The starting design was a 65-residue helical minibinder set against an Hpt domain protein from Lysobacter. All structures were models, and the effects on binding were predicted by evaluating those modelled interfaces, not measured.

Target sequence: MKTPGFEPLSRLLRGDAARVRRVLEVFARCTGEDLQQLDRAWASRDWATIGALTHKMKSGCLQIGETSAAEGLASIEREVSAGSADDTLGRIFATTRDELDGVMMRVIAYLAYPDEAGEA

Starting binder sequence: MSRKEKALKRFDEDEDGEWFLNKLEELMEEEGMSPEEMEEELQEIKLALAELVDAWNEKKEKKEE

The binder engaged the target mainly through its second and third helices. On helix 2, W19 lay against target C30 and K56, while F20, L24 and L27 gathered around target V26. On helix 3, I45 touched target R19 and V23, A48 and L52 met a nonpolar patch around target L12, and W56 rested against target L62 and T67. Binder E30, E31 and E41 formed salt bridges with target arginines. Each mutant was made from the running best, initially this design, and compared with it.

## Mutant 1: D14H and L52V

With D14H and L52V, the modelled interaction got weaker. Binder L52 had reached target P8, L9, L12 and I64, but the shorter valine kept only L12. In a binder loop, H14 lost the aspartate's faint contact with target S59. Poorer filling of the nonpolar patch was the likelier cause, although the swaps were not separated. Neither was kept.

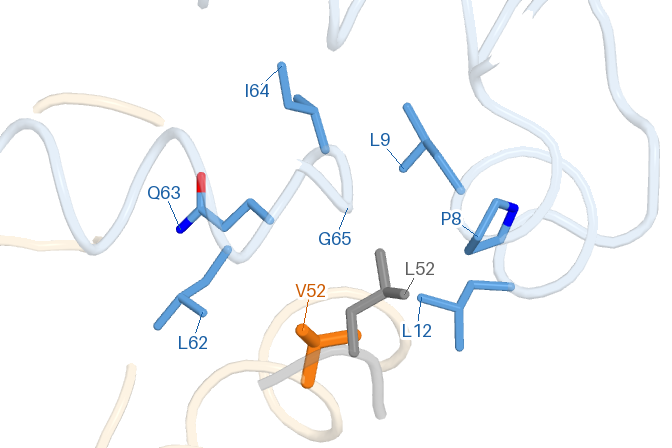
L52V beside target P8, L9, L12 and I64, with the old side chain gray, the new one orange and target residues blue. The close-ups each come from a single predicted structure, whose polar contacts are dashed; the text follows the consensus of the predictions, so the two can differ.

## Mutant 2: L27Y and I45W

L27Y and I45W were computed to be strongly unfavorable, leaving no reliable binding arrangement. Binder L27 had lain against target R22, E25 and V26, and I45 against target R19 and V23. Bulky rings may have crowded sites suited to aliphatic side chains. The starting design remained the running best.

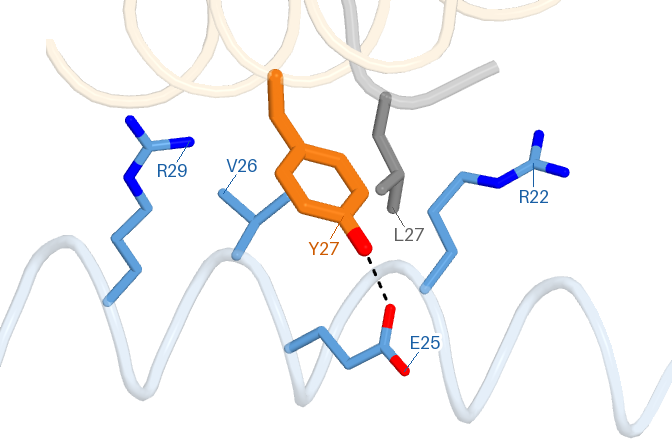
L27Y with target R22, E25, V26 and R29.

## Mutant 3: G17A and A50V

The modelled interaction got stronger with G17A and A50V. Binder G17 had grazed target Q63, and alanine lightly touched S59 as well. Position 50 had no lasting target contact in either form, and binder L52 lost target I64. These contacts explained little, though alanine generally stabilizes a helix better than glycine. This mutant became the running best.

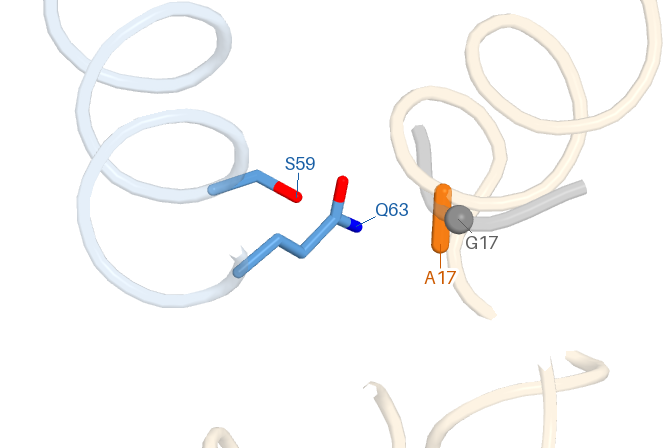
G17A with target S59 and Q63.

## Mutant 4: L24M and I45N

L24M and I45N made the modelled interaction much weaker, and the binder could not be placed with confidence. Binder L24 had fitted among target R22, V23 and V26, while I45 met target R19. A more flexible methionine and a polar asparagine may have loosened this largely nonpolar packing. Both were dropped.

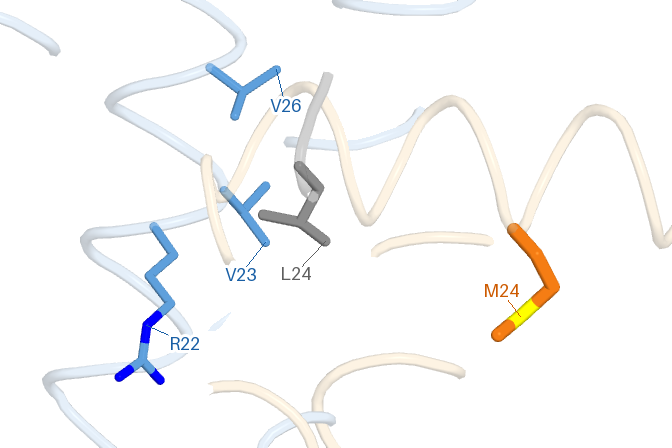
L24M, laid onto the earlier design's pose, with target R22, V23 and V26.

## Mutant 5: D54E and A55R

The pair D54E and A55R was computed to be favorable. Binder A55 had made no persistent contact, whereas arginine reached target L12, presumably through its long aliphatic stem. Position 54 stayed out of contact, though glutamate suits helices better than aspartate. Binder L52 regained target I64 and lost Q63, and binder E44 lost a salt bridge to target R14. Either swap could have contributed, and both entered the running best.

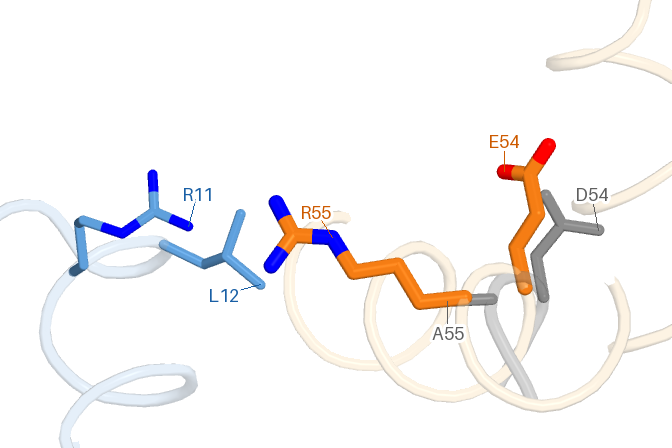
A55R and D54E with target R11 and L12.

## Mutant 6: E44K and R55V

After E44K and R55V, the modelled interaction was far weaker, with no dependable pose. Binder E44 had lain against target R19, where lysine would bring like charges together. Valine at binder position 55 was probably too short to preserve the arginine's contact with target L12. The running best was unchanged.

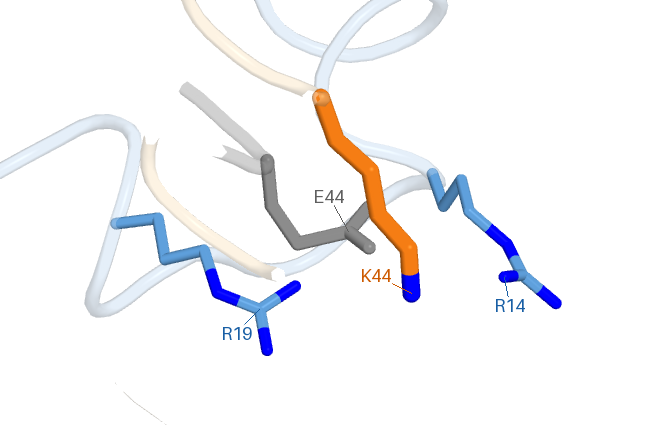
E44K with target R14 and R19.

## Mutant 7: E30W and E44M

E30W with E44M was computed to be highly unfavorable, and no convincing complex emerged. Binder E30 had formed a salt bridge with target R29, and E44 had touched target R19. Removing both negative charges plausibly spoiled the match to this arginine-rich surface. The mutant was set aside.

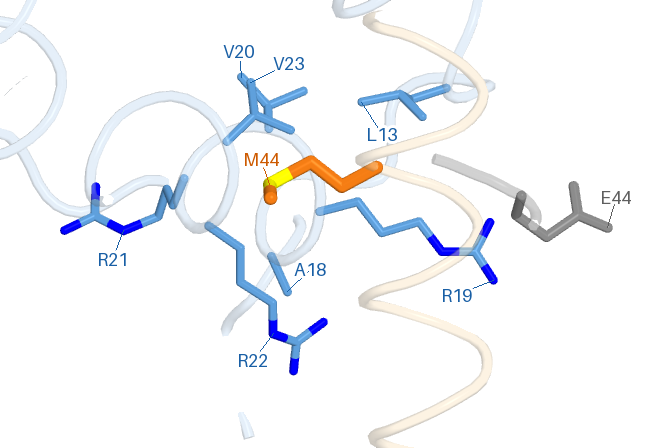
E44M, laid onto the earlier design's pose, with target residues including R19, R22 and V23.

## Mutant 8: E41Y and I45V

The modelled interaction weakened sharply with E41Y and I45V, and the binder's placement became uncertain. Despite lying near the like charge of target D16, binder E41 had bridged target R19 and R22, an ionic pairing that tyrosine could not supply. Valine also trimmed binder I45 beside target R19. Neither swap was retained.

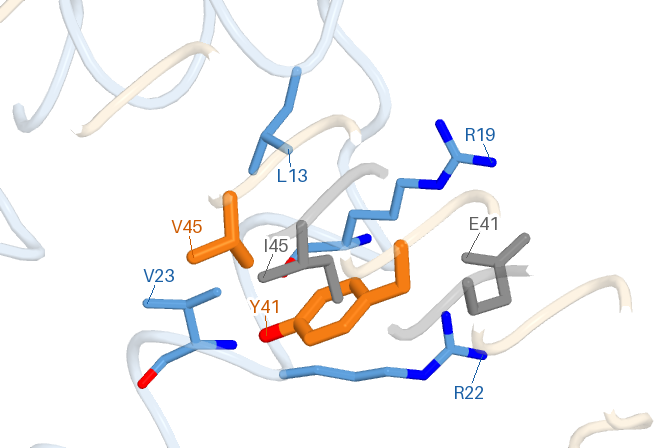
E41Y and I45V, laid onto the earlier design's pose, with target L13, R19, R22 and V23.

## Mutant 9: W19E and E41P

W19E and E41P together were computed to be very unfavorable, yielding no trustworthy pose. Glutamate removed the broad binder ring that had covered target C30 and K56. Proline removed the charge that paired with target R19 and R22, and may also have distorted helix 3. The running best stood.

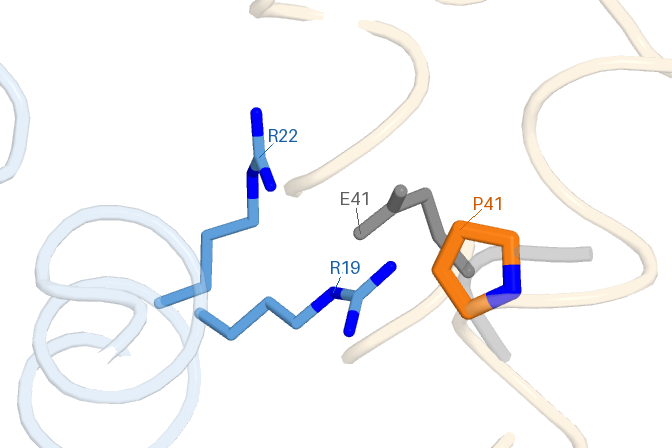
E41P, laid onto the earlier design's pose, with target R19 and R22.

## Mutant 10: D16F, F20Y and K23Q

D16F, F20Y and K23Q left the modelled interaction about the same. Binder F16 kept the aspartate's contact with target K56 and added H55. Binder Y20 held on to target Q63 but exchanged V23, V26 and F27 for C30, S59 and G60, perhaps because its hydroxyl preferred more polar surroundings. Binder Q23 touched target V26, as lysine had. Gains and losses may have cancelled, and the swaps were not adopted.

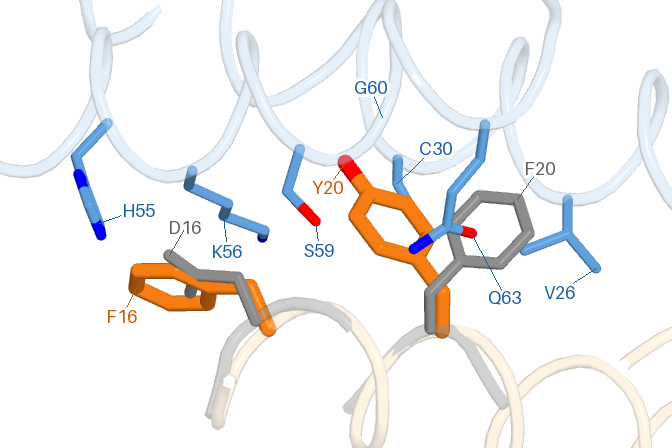
F20Y and D16F with target residues including C30, H55, K56, S59 and Q63.

## Mutant 11: F20N and L52V

With F20N and L52V, the modelled interaction got much weaker and no pose was well supported. Binder F20 had contacted target V23, V26, F27 and Q63, and L52 had filled the patch around target L12. L52V had accompanied a milder loss in mutant 1, suggesting that removing the ring added to the damage, although the backgrounds differed. Both were discarded.

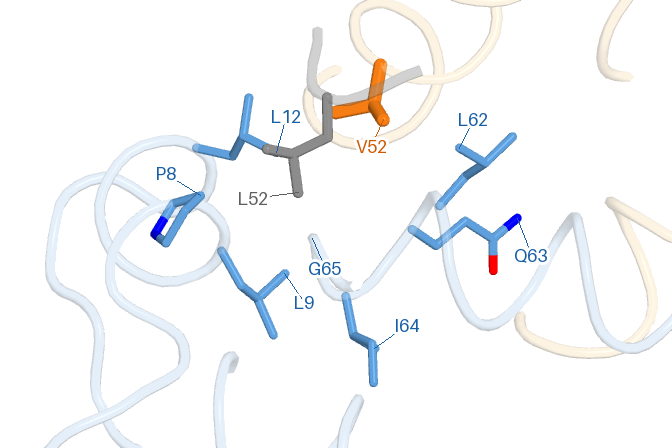
L52V with target residues including P8, L9, L12 and I64.

## Mutant 12: E44W, I45W and A48F

E44W, I45W and A48F were computed to be strongly unfavorable, with the binding mode left unresolved. Binder E44 and I45 had adjoined target R19, and the small A48 had sat against target L12 and L13. Three large rings probably overfilled this stretch while also removing a negative charge. None was carried forward.

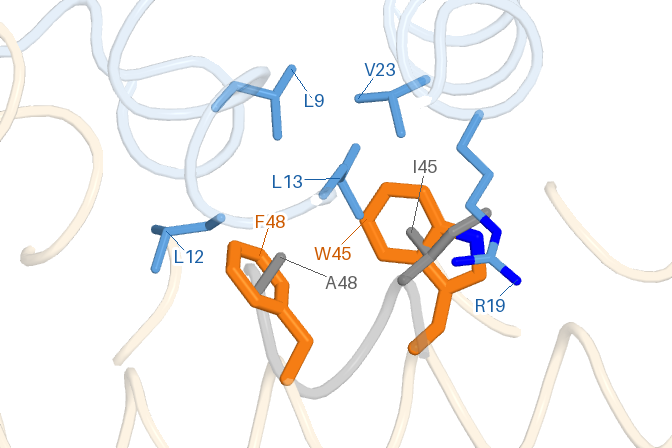
I45W and A48F, laid onto the earlier design's pose, with target L9, L12, L13, R19 and V23.

## Mutant 13: L8E, E18Q and L49Q

L8E, E18Q and L49Q strengthened the modelled interaction. Binder positions 8 and 18 made no consistent target contact before or after. Binder Q49 met target Q63, as leucine had, now pairing one polar amide with another. Elsewhere, binder I45 gained target V23 and binder L52 gained target G65. The helix may have seated more closely, but no single swap could be credited. All three joined the running best.

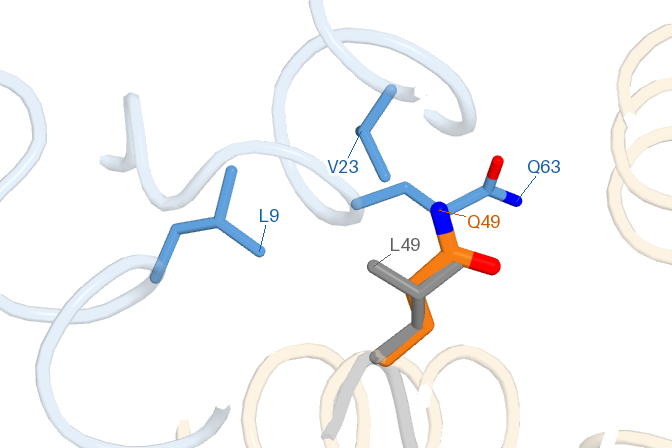
L49Q with target L9, V23 and Q63.

## Mutant 14: W19F and E44V

The modelled interaction became far weaker with W19F and E44V, and the binder found no reliable position. Phenylalanine offered less surface than binder W19 had presented to target C30 and K56. Valine removed the acidic group beside target R19, a loss shared by every swap so far at binder position 44 and a plausible common cause. The running best was retained.

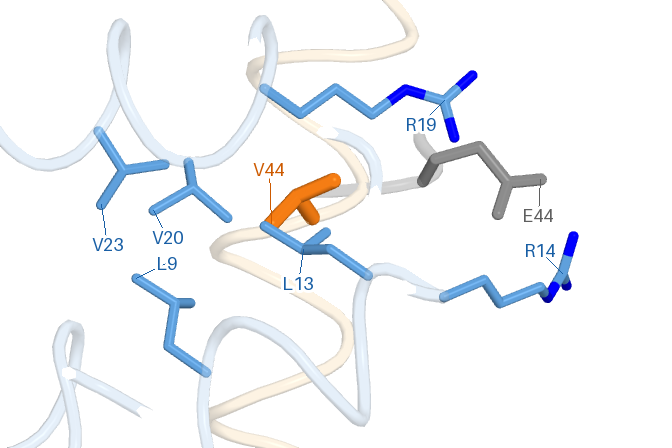
E44V, laid onto the earlier design's pose, with target residues including L13, R14, R19 and V23.

## Mutant 15: L27W, Q49W and W56T

The combination of L27W, Q49W and W56T was computed to be very unfavorable and gave no credible pose. Tryptophans may have crowded target R22, E25 and V26 at binder position 27, and target Q63 at position 49. Threonine was unlikely to span target L62, T67 and E71 as binder W56 had. These swaps were left behind.

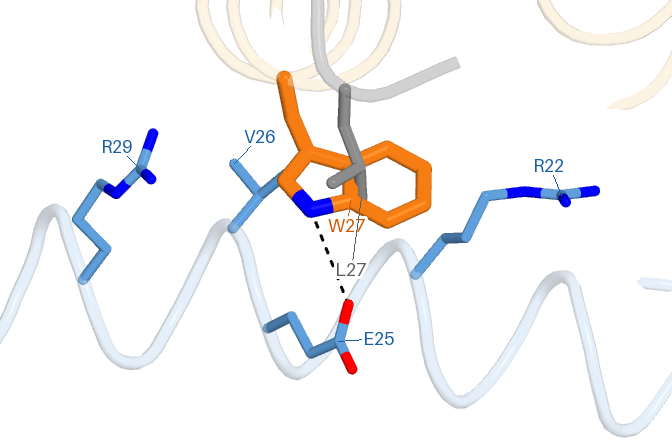
L27W with target R22, E25, V26 and R29.

## Mutant 16: E29R and E64R

E29R and E64R had little effect on the modelled interaction. Neither binder position maintained contact with the target, as glutamate or as arginine, which probably explained why charge reversal was tolerated here. The running best did not change.

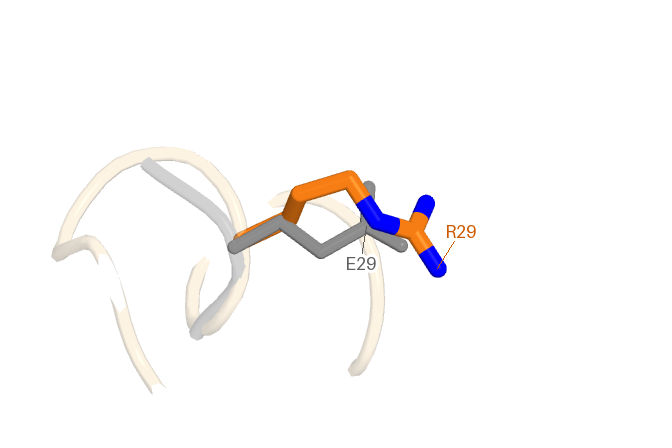
E29R, with no target residue close enough to be drawn.

## Mutant 17: E29R, Q43N and V53I

E29R, Q43N and V53I were computed to be roughly neutral. Binder positions 29 and 43 remained out of contact. Binder I53 kept the valine's contact with target L62 and extended to Q63, while binder Q49 gained a hydrogen bond to the backbone of target Q63. The added contacts brought no clear predicted benefit, and the swaps were not kept.

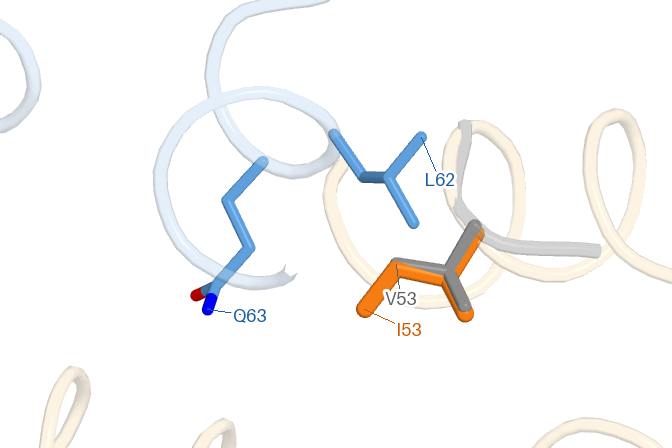
V53I with target L62 and Q63.

## Mutant 18: Q43N, V53I and E64R

With Q43N, V53I and E64R, the modelled interaction was essentially unchanged. Binder I53 again added target Q63 to its contact with L62, and binder Q49 hydrogen-bonded to target Q63. Binder positions 43 and 64 formed no lasting contacts. Position 53 thus appeared to accept either branched side chain, and the running best stayed in place.

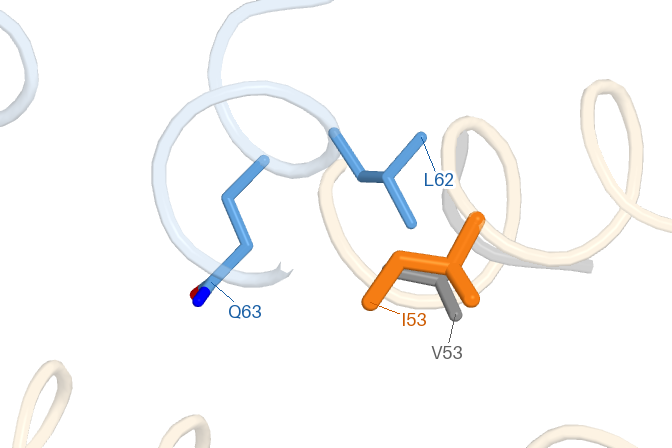
V53I beside target L62 and Q63.

## Overall design and target preferences

The best design was mutant 13, which carried L8E, G17A, E18Q, L49Q, A50V, D54E and A55R. Its modelled interaction was far stronger than that of the start, and its interface was predicted with confidence.

Final binder sequence: MSRKEKAEKRFDEDEDAQWFLNKLEELMEEEGMSPEEMEEELQEIKLAQVELVERWNEKKEKKEE

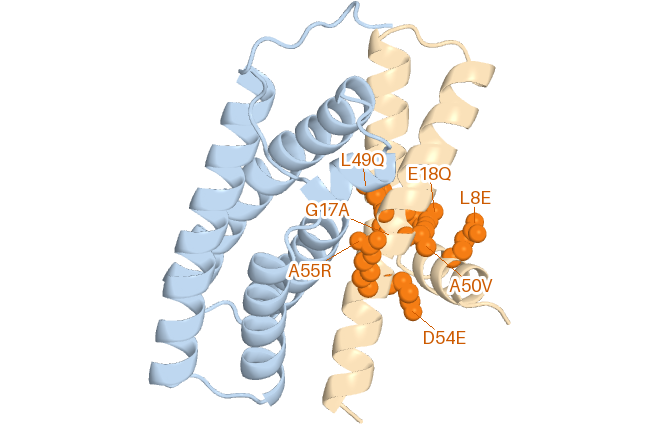
The final complex, with the target pale blue, the binder pale orange and side chains that differ from the start as orange spheres.

Because swaps always came in groups, preferences at single positions remained inferences. On binder helix 2, the predictions favored tryptophan at 19 against target C30 and K56, an aromatic ring at 20, and leucines at 24 and 27 around target V26. On helix 3, they favored isoleucine at 45 against target V23, a small residue at 48 and leucine at 52 in the patch around target L12, and tryptophan at 56 over target L62 and T67. Alanine at 17, glutamine at 49 and arginine at 55 each belonged to a favorable combination.

Target R19 and R22 were best matched by acidic side chains, supplied by binder E31, E41 and E44. Every mutant that replaced binder E41, E44 or I45 was predicted to bind far more weakly. The predictions favored keeping those residues, avoiding large rings at binder positions 27, 45 and 48, and avoiding smaller side chains at 19, 20, 52 and 56.